The binder covers a surface of helices and loops, bordered by a short stretch of strand, on a nucleoside phosphorylase domain-containing protein from Campylobacterota. The surface mixes nonpolar side chains with lysines, glutamates and amides. All structures and outcomes here are computed, and none comes from an experiment.

Target sequence: MIYIICALKCEAQAFVDKYKLDKSKKNETVTIVVSGVGKQNMQDVASRVVSEMQNDDTILNVGICAGDESFKIGELVDASKHKLTCLDNEISQRGIYTLVDMESDGFLQATKGIKNSYIFKIVSDHFEPQNITKEFAKSLVFNAIDDINRLLKQKAKK

Starting binder sequence: SLDEWLKSLSREELIKRTAYMAMMYDPNPDWEDMKGQSPPDYLGFTDEEIIAVYKKFYAEKLKVQ

Co-folded model of the target and the binder:
């Protein structure tokens, strides 16, 4: 099973639409879960998912993030290859951080010791969080799903 | 104050910021597809009614922190 945890309903709905899932938000391959915003909400939900996982199952944290201008809007980021800073609040100040989210540290805490755990973020803004709409956030995630699946296949060969 | 700041916003900006707060901090456990969860356009709402919606989600934000 691939468990996909998103903080926001609009992010999760991108996967539901892509996979044409019914109201159960799952099929034989994927299960989509919403955590709510913040480290604690993500940690609580991810910990519950971990308690249900089999050895070969995969758990993902997928959502949007802020990035500096070295990243393009819509760019898919593998958090294992970049410095992602997890903060308790959205920020509008430039020049301090490269990439920022609000959930990833909670996910990392819950998934300690899980072999197939990954964090993928899509750059939604250059530290202008108030400009993000749920339709835009959903579209960014939706457009990244094929690339996420390609990365997962590459990681499975290792 | 939060109330003074919200009252200083244009209606367009108030709507945009209230929709953002709803996206981020809606605690509703019932998850539906986006077709049933589109943000309200606030047609027919007074500015005071939109401010009340913002403050509702601001209170939810404080619980997350």
């Amino acid at each position: 099973m691939i468990y996909i945890i998103c903080a926001l309903k609009c992010e999760a709905q991108a996967f539901v639409d892509k996979y044409k899932l019914d109201k159960s938000k799952k099929n034989e391959t994927v299960t989509i879960v919403v955590s709510g915003v913040g480290k604690q909400n993500m940690q609580d939900v991810a910990s519950r998912v971990v308690s249900e996982m089999q050895n070969d199952d995969t758990i993902l944290n997928v959502g949007i993030c802020a990035g500096d201008e070295s990243f393009k809007i819509g760019e898919l980021v593998d958090a294992s290859k970049h410095k992602l800073t997890c903060l308790d609040n959205e920020i509008s100040q430039r020049g301090i951080y490269t990439l920022v989210d609000m959930e990833s540290d909670g996910f990392l805490q819950a998934t300690k010791g899980i072999k197939n755990s990954y964090i993928f973020k899509i750059v939604s803004d250059h530290f202008e969080p108030q400009n993000i709409t749920k339709e835009f956030a959903k579209s960014l995630v939706f457009n990244a799903i094929d690339d996420i699946n390609r990365l997962l296949k590459q990681k499975a060969k290792k | 104050s939060l109330d003074e700041w919200l009252k200083s916003l244009s209606r367009e900006e108030l709507i945009k910021r209230t929709a953002y707060m709803a996206m981020m901090y809606d605690p509703n456990p019932d998850w539906e597809d986006m077709k049933g969860q589109s943000p309200p356009d606030y047609l027919g709402f007074t500015d005071e009614e939109i401010i009340a919606v913002y403050k509702k989600f601001y209170a939810e934000k404080l619980k997350v922190q």

The 65-residue minibinder meets the target through its second helix, the long loop that follows, and its C-terminal end. Each trial edits the baseline, the best design so far, which is initially the starting sequence.

## Trial 1: binder positions 16, 33 and 65

With Lys16 to Leu, Asp33 to Leu and Gln65 to Tyr, the binder likely ranks far below the baseline. No reliable pose emerges. In the baseline, Lys16 of the second helix packs against and hydrogen-bonds to target Asn131, terminal Gln65 bonds to target Asn89, and Asp33 only grazes target Gln13. Leucine cannot supply the Asn131 hydrogen bond, which may be part of the cost.

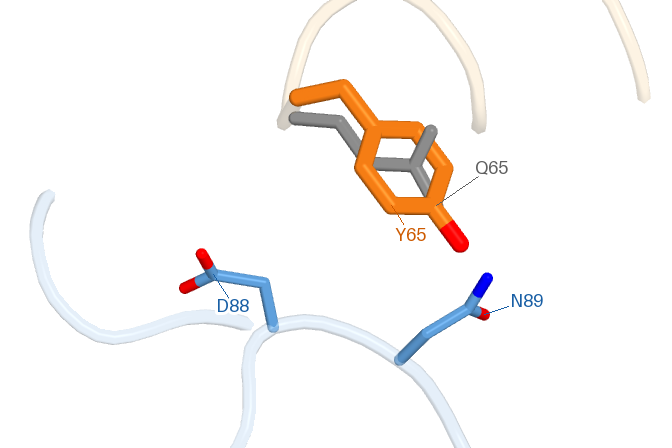
Gln65 to Tyr near target Asp88 and Asn89, overlaid on the baseline pose, with the old side chain gray, the new one orange and target residues blue. Dashes in these pictures mark polar contacts in a single prediction; the text follows the consensus of the predictions, so the two can differ.

## Trial 2: binder positions 33, 61 and 64

Under Asp33 to Asn, Lys61 to Asn and Val64 to Tyr, predicted affinity goes down sharply. The variant cannot be placed with confidence. Lys61, in the fourth helix, forms a salt bridge with target Glu90 that a short, neutral asparagine cannot reproduce. Tyrosine also adds bulk where Val64 skims target Val37, Gly38 and Asn41.

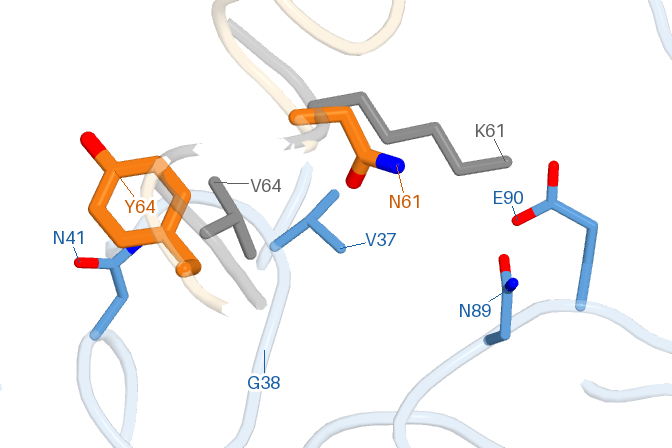
Lys61 to Asn and Val64 to Tyr, overlaid on the baseline pose, with target Val37, Asn41 and Glu90.

## Trial 3: binder positions 61, 64 and 65

Lys61 to Leu, Val64 to Lys and Gln65 to Phe may render the binder far less potent at binding than the baseline. Its position on the target is unresolved. Nonpolar side chains replace the partners of target Glu90 and Asn89, a probable mismatch for this polar loop. The new lysine at 64 does not appear to compensate.

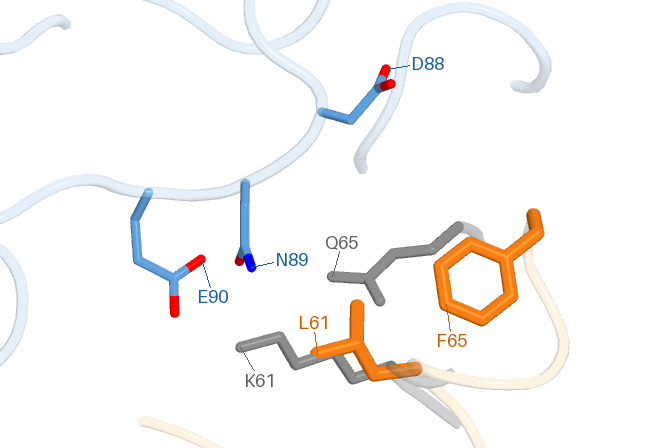
Gln65 to Phe and Lys61 to Leu, overlaid on the baseline pose, beside target Asp88, Asn89 and Glu90.

## Trial 4: binder positions 28, 33 and 64

As a result of Asn28 to Gln, Asp33 to Asn and Val64 to Ala, computed affinity decreases steeply. No dependable complex is obtained, and the contacts do not explain why. Asn28 makes a backbone hydrogen bond with target Lys9, which glutamine could in principle keep, and the other two positions have only marginal contacts.

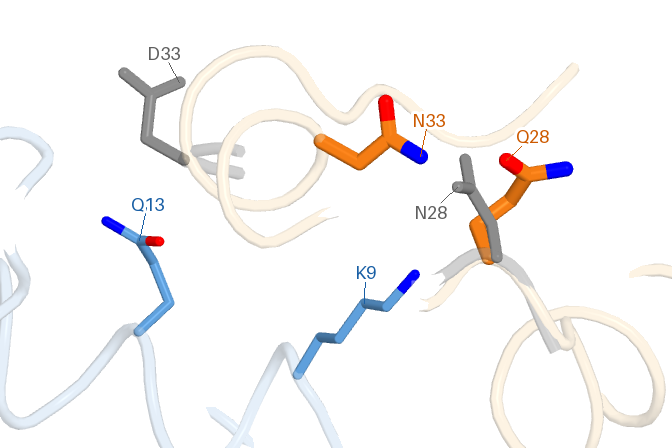
Asp33 to Asn and Asn28 to Gln, overlaid on the baseline pose, near target Lys9 and Gln13.

## Trial 5: binder positions 16, 23 and 33

With Lys16 to Gln, Met23 to Glu and Asp33 to Ser, the binder is expected to rank well below the baseline. Its pose is uncertain. Met23, in the second helix, nestles against target Cys10, Ile132, Thr133 and Lys134, where partly burying a carboxylate would probably be costly. The partner of target Asn131 changes too, and Asp33 has now been replaced in several weak variants, so the cause remains open.

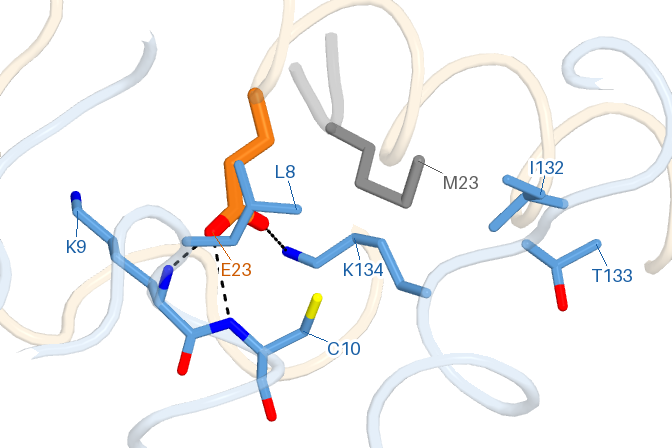
Met23 to Glu among target Leu8, Cys10, Ile132, Thr133 and Lys134.

## Trial 6: binder positions 25, 26 and 32

Under Tyr25 to Asp, Asp26 to Arg and Glu32 to Asp, modelled affinity goes far down. No convincing pose is found. Binder Tyr25 rests on target Val37 and hydrogen-bonds to target Glu90, whereas aspartate offers little packing surface and could repel the glutamate. Arg26 may likewise bring a like charge near target Lys9. Binder Glu32 only brushes target Gln13 in the baseline.

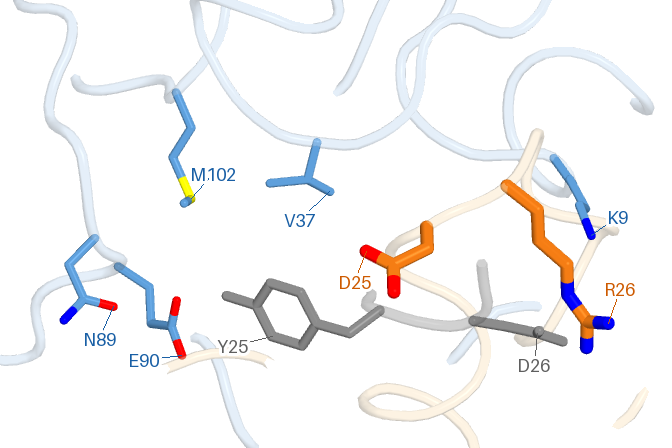
Tyr25 to Asp and Asp26 to Arg, overlaid on the baseline pose, with target Lys9, Val37 and Glu90.

## Trial 7: binder positions 17, 33 and 61

Arg17 to Trp, Asp33 to Met and Lys61 to Gly are predicted to leave the binder much less potent at binding. The placement is again unreliable. Arg17 and Asp33 make only glancing contact with target Gln130 and Gln13, respectively. The clearer liability is glycine, which cannot form the salt bridge to target Glu90 and may loosen the fourth helix.

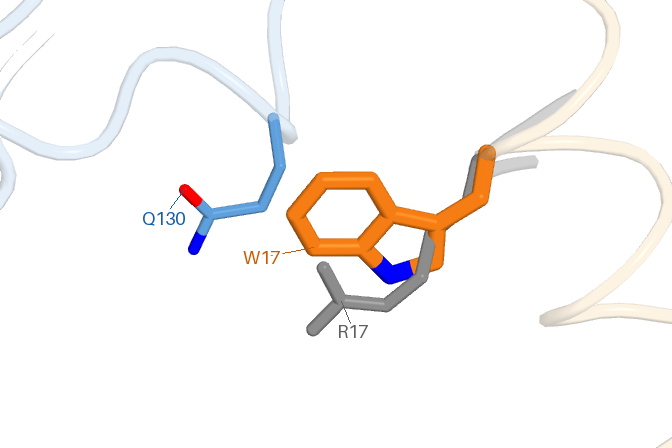
Arg17 to Trp, overlaid on the baseline pose, near target Gln130.

## Trial 8: binder positions 31, 32 and 37

As a result of Trp31 to Phe, Glu32 to Asn and Gln37 to Ala, predicted affinity increases. All three loop edits enter the baseline.

Binder Trp31 lies against target Lys9, Ala12, Gln13, Lys25 and Val34. Phenylalanine gives up the Lys9 and Gln13 packing and adds target Val16, Ile32 and Val33, suggesting that the smaller ring settles better into the nonpolar patch between helix and strand. Binder Asn32 gains a hydrogen bond to target Lys25, and binder Ala37 packs against target Lys134, which glutamine only grazed. Each edit could contribute.

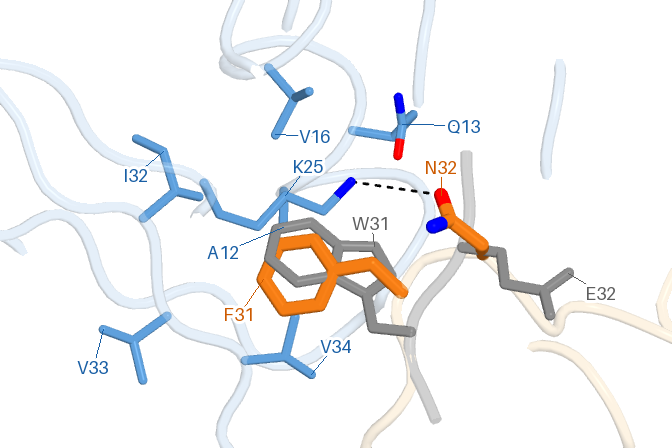
Trp31 to Phe and Glu32 to Asn, with target Ala12, Val16, Lys25, Ile32 and Val34.

## Trial 9: binder positions 30, 31 and 61

With Asp30 to Ser, Phe31 to Met and Lys61 to Arg, the binder likely ranks far below the new baseline. Met31 packs on target Lys9, Ala12 and Gln13 but loses the strand, perhaps because a flexible chain fills the patch less well than a ring. Ser30 loses the backbone hydrogen bond to target Lys9, although binder Asp33 gains a salt bridge there. Arg61 keeps the salt bridge to target Glu90 but drops the baseline's hydrogen bond to target Asn89.

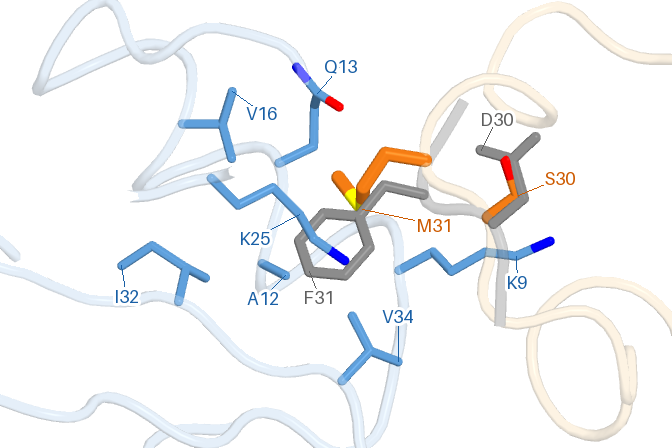
Phe31 to Met and Asp30 to Ser, with target Lys9, Ala12, Gln13 and Val34.

## Trial 10: binder positions 5, 32 and 50

Under Trp5 to Phe, Asn32 to Asp and Ile50 to Leu, expected affinity goes down. The contacts do not account for this. Binder Asp32 turns the hydrogen bond with target Lys25 into a salt bridge, and binder Met34 and Gly36 gain backbone hydrogen bonds with target Lys134. Positions 5 and 50, in the first and fourth helices, make no lasting target contact, so any effect of theirs may come through the binder's own fold.

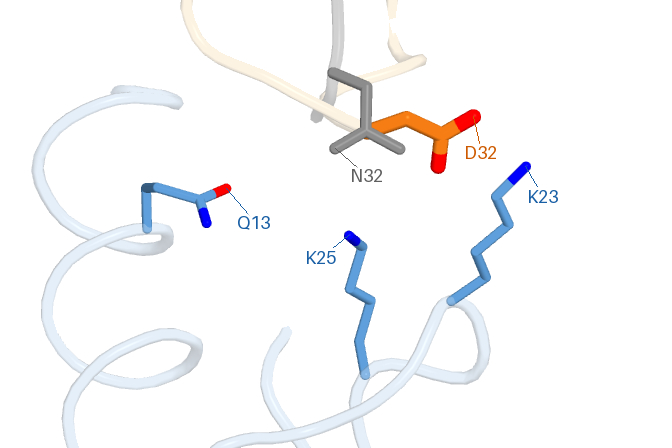
Asn32 to Asp near target Gln13, Lys23 and Lys25.

## Trial 11: binder positions 26, 32 and 34

Asp26 to Asn, Asn32 to Ala and Met34 to His may render the binder much less potent at binding. In the baseline, Asp26 pairs with target Lys9, Asn32 bonds to target Lys25, and Met34 packs on target Lys9, Cys10, Gln13 and Lys134. None of the replacements keeps a stable contact. Binder Tyr20, Asn28 and Phe31 also lose interactions while binder Pro29 meets target Val34, suggesting that the loop shifts once these anchors go.

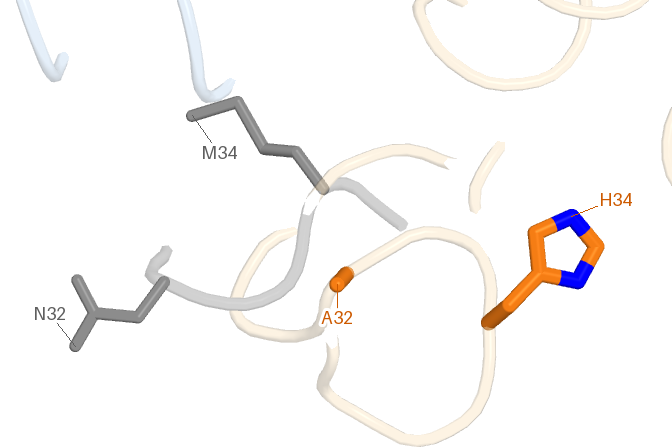
Met34 to His and Asn32 to Ala, with the baseline binder overlaid on the new pose and no target residue near enough to draw.

## Trial 12: binder positions 20, 25 and 32

As a result of Tyr20 to Gly, Tyr25 to Asp and Asn32 to Asp, modelled affinity decreases greatly. No trustworthy pose results. Both binder tyrosines hydrogen-bond to target Glu90, with Tyr20 also covering target Pro129 and Gln130, and Tyr25 covering target Val37. Removing both rings from the second helix probably outweighs any pairing of Asp32 with target Lys25.

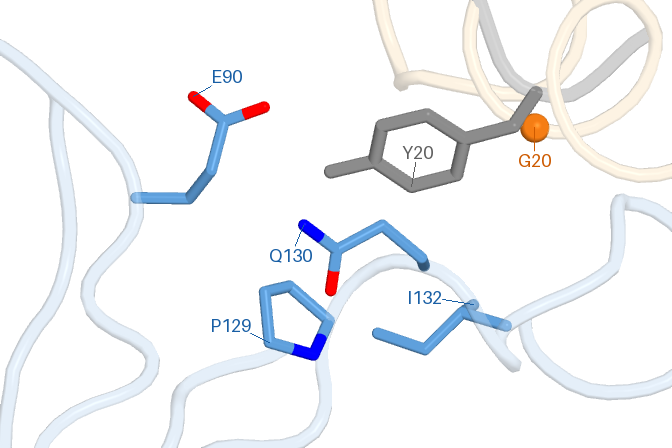
Tyr20 to Gly, overlaid on the baseline pose, with target Glu90, Pro129, Gln130 and Ile132.

## Trial 13: binder positions 16, 17 and 31

With Lys16 to Pro, Arg17 to Gln and Phe31 to Tyr, the binder is predicted to rank far beneath the baseline. Pro16 loses target Asn131 and may distort the second helix, while position 17 still just brushes target Gln130. Tyr31 leaves the nonpolar patch and only grazes target Lys9, either because its hydroxyl fits poorly or because the binder has moved. Hydrogen bonds from binder Tyr20 and Asp30 also disappear.

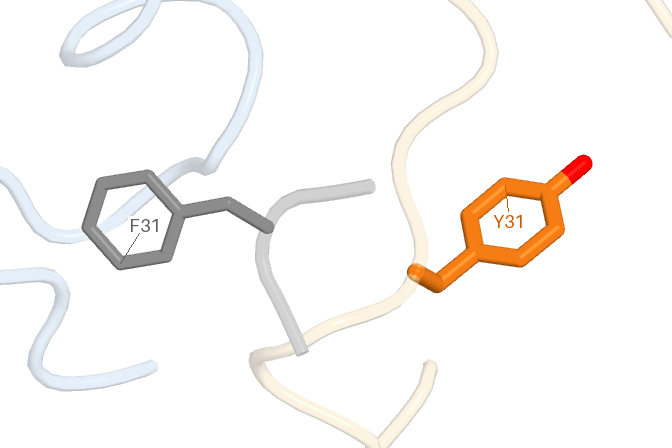
Phe31 to Tyr, with the baseline binder overlaid on the new pose and no target residue within drawing range.

## Trial 14: binder positions 25, 29 and 38

Under Tyr25 to Phe, Pro29 to Val and Ser38 to Asn, computed affinity goes down markedly. The variant has no well-defined placement. Phenylalanine keeps the ring but lacks the hydroxyl that bonds to target Glu90. Pro29 has little contact with target Lys9 but may stiffen the loop, and Ser38 hydrogen-bonds to target Glu135, so the loss cannot be assigned to the hydroxyl alone.

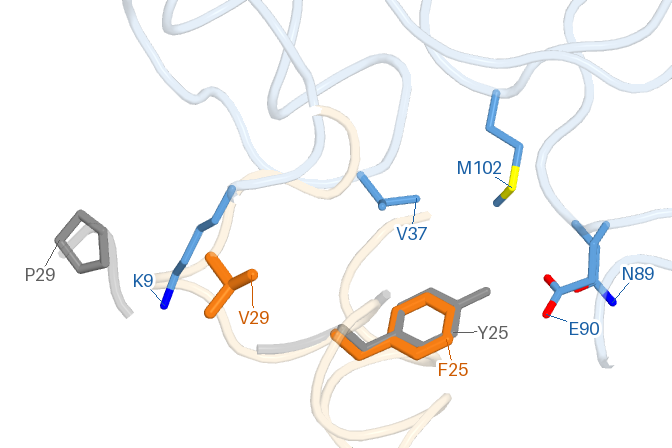
Tyr25 to Phe and Pro29 to Val, overlaid on the baseline pose, with target Lys9, Val37 and Glu90.

## Trial 15: binder positions 32, 40 and 57

Asn32 to Asp, Pro40 to Glu and Phe57 to Tyr may render the binder more potent at binding than the baseline. All three are carried forward.

Binder Asp32 replaces the hydrogen bond to target Lys25 with a salt bridge and also bonds to target Gln13. Binder Met24 gains packing on target Glu90, while Phe31 loses target Val16 and Met34 loses target Gln13. Positions 40 and 57, in the third and fourth helices, make no sustained target contact. Aspartate suits the nearby lysine, but the same edit appears in trial 10, where predicted affinity falls, so its companions evidently matter.

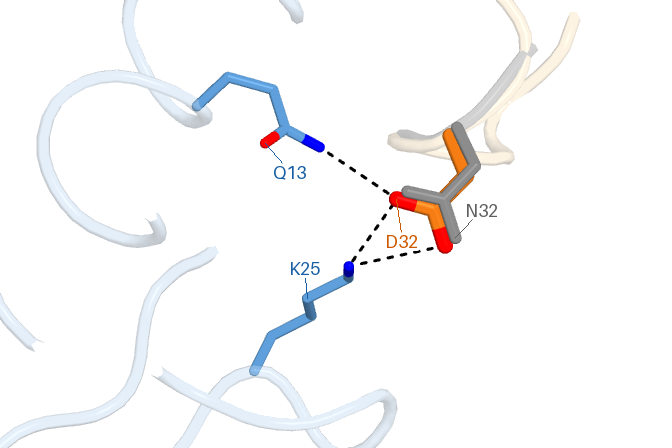
Asn32 to Asp beside target Gln13 and Lys25.

## Trial 16: binder positions 20, 31 and 37

As a result of Tyr20 to Ile, Phe31 to Arg and Ala37 to Met, predicted affinity decreases sharply. Ile20 retains target Gln130 but loses Glu90 and Pro129. Arg31 trades the nonpolar patch for a backbone hydrogen bond with target Lys9, consistent with a charge being unwelcome there. Binder Met37 still packs on target Lys134. Binder Lys16 loses target Asn131 and Met24 loses target Glu90, and new packing by binder Pro29 and Met34 does not appear to compensate.

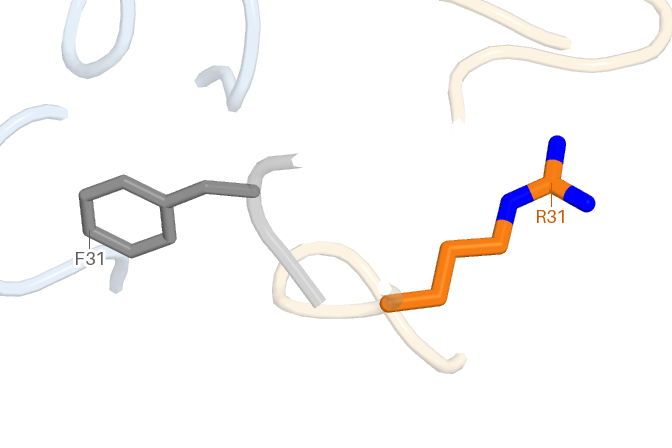
Phe31 to Arg, with the baseline binder overlaid on the new pose and no target residue close enough to show.

## The final design

The best design overall comes from trial 15. It differs from the start by Trp31 to Phe, Glu32 to Asp, Gln37 to Ala, Pro40 to Glu and Phe57 to Tyr. It is predicted to bind far better than the start, and its interface is modelled with confidence.

Final binder sequence: SLDEWLKSLSREELIKRTAYMAMMYDPNPDFDDMKGASPEDYLGFTDEEIIAVYKKYYAEKLKVQ

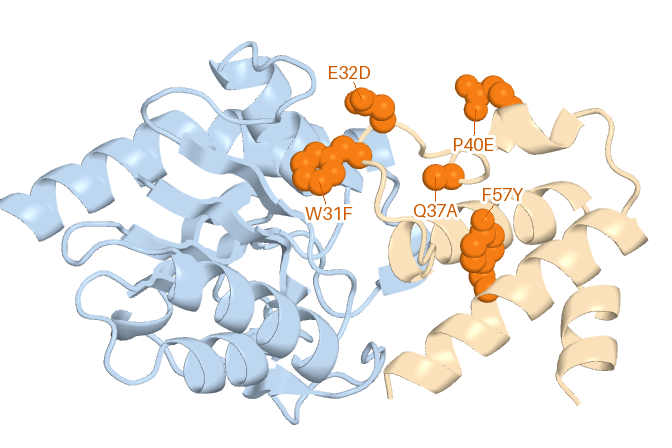
The whole final complex, with the target pale blue, the binder pale orange and side chains that differ from the start as orange spheres.

## What the predictions favor

Because every trial combines edits, these preferences are inferences. In the binder's loop, the predictions favor a compact, nonpolar aromatic ring at 31, facing target Ala12, Ile32, Val33 and Val34. They also favor asparagine or, with suitable companions, aspartate at 32 for target Lys25. Asp26 and a loop backbone able to hydrogen-bond engage target Lys9, while Met34 and a small residue at 37 pack on target Lys134.

On the second helix, they favor keeping tyrosines at 20 and 25 for target Glu90, nonpolar methionines at 23 and 24, and Lys16 for target Asn131. Near the binder's C terminus, Lys61 and Gln65 supply the charge and hydrogen bonds that suit target Glu90 and Asn89.

The changes to avoid are charges at binder positions 23, 25 and 31, proline or glycine within the contacting helices, and the loss of polar partners for target Lys9 and Glu90. Even conservative changes in the loop, or in helices away from the interface, can accompany a drop in predicted affinity.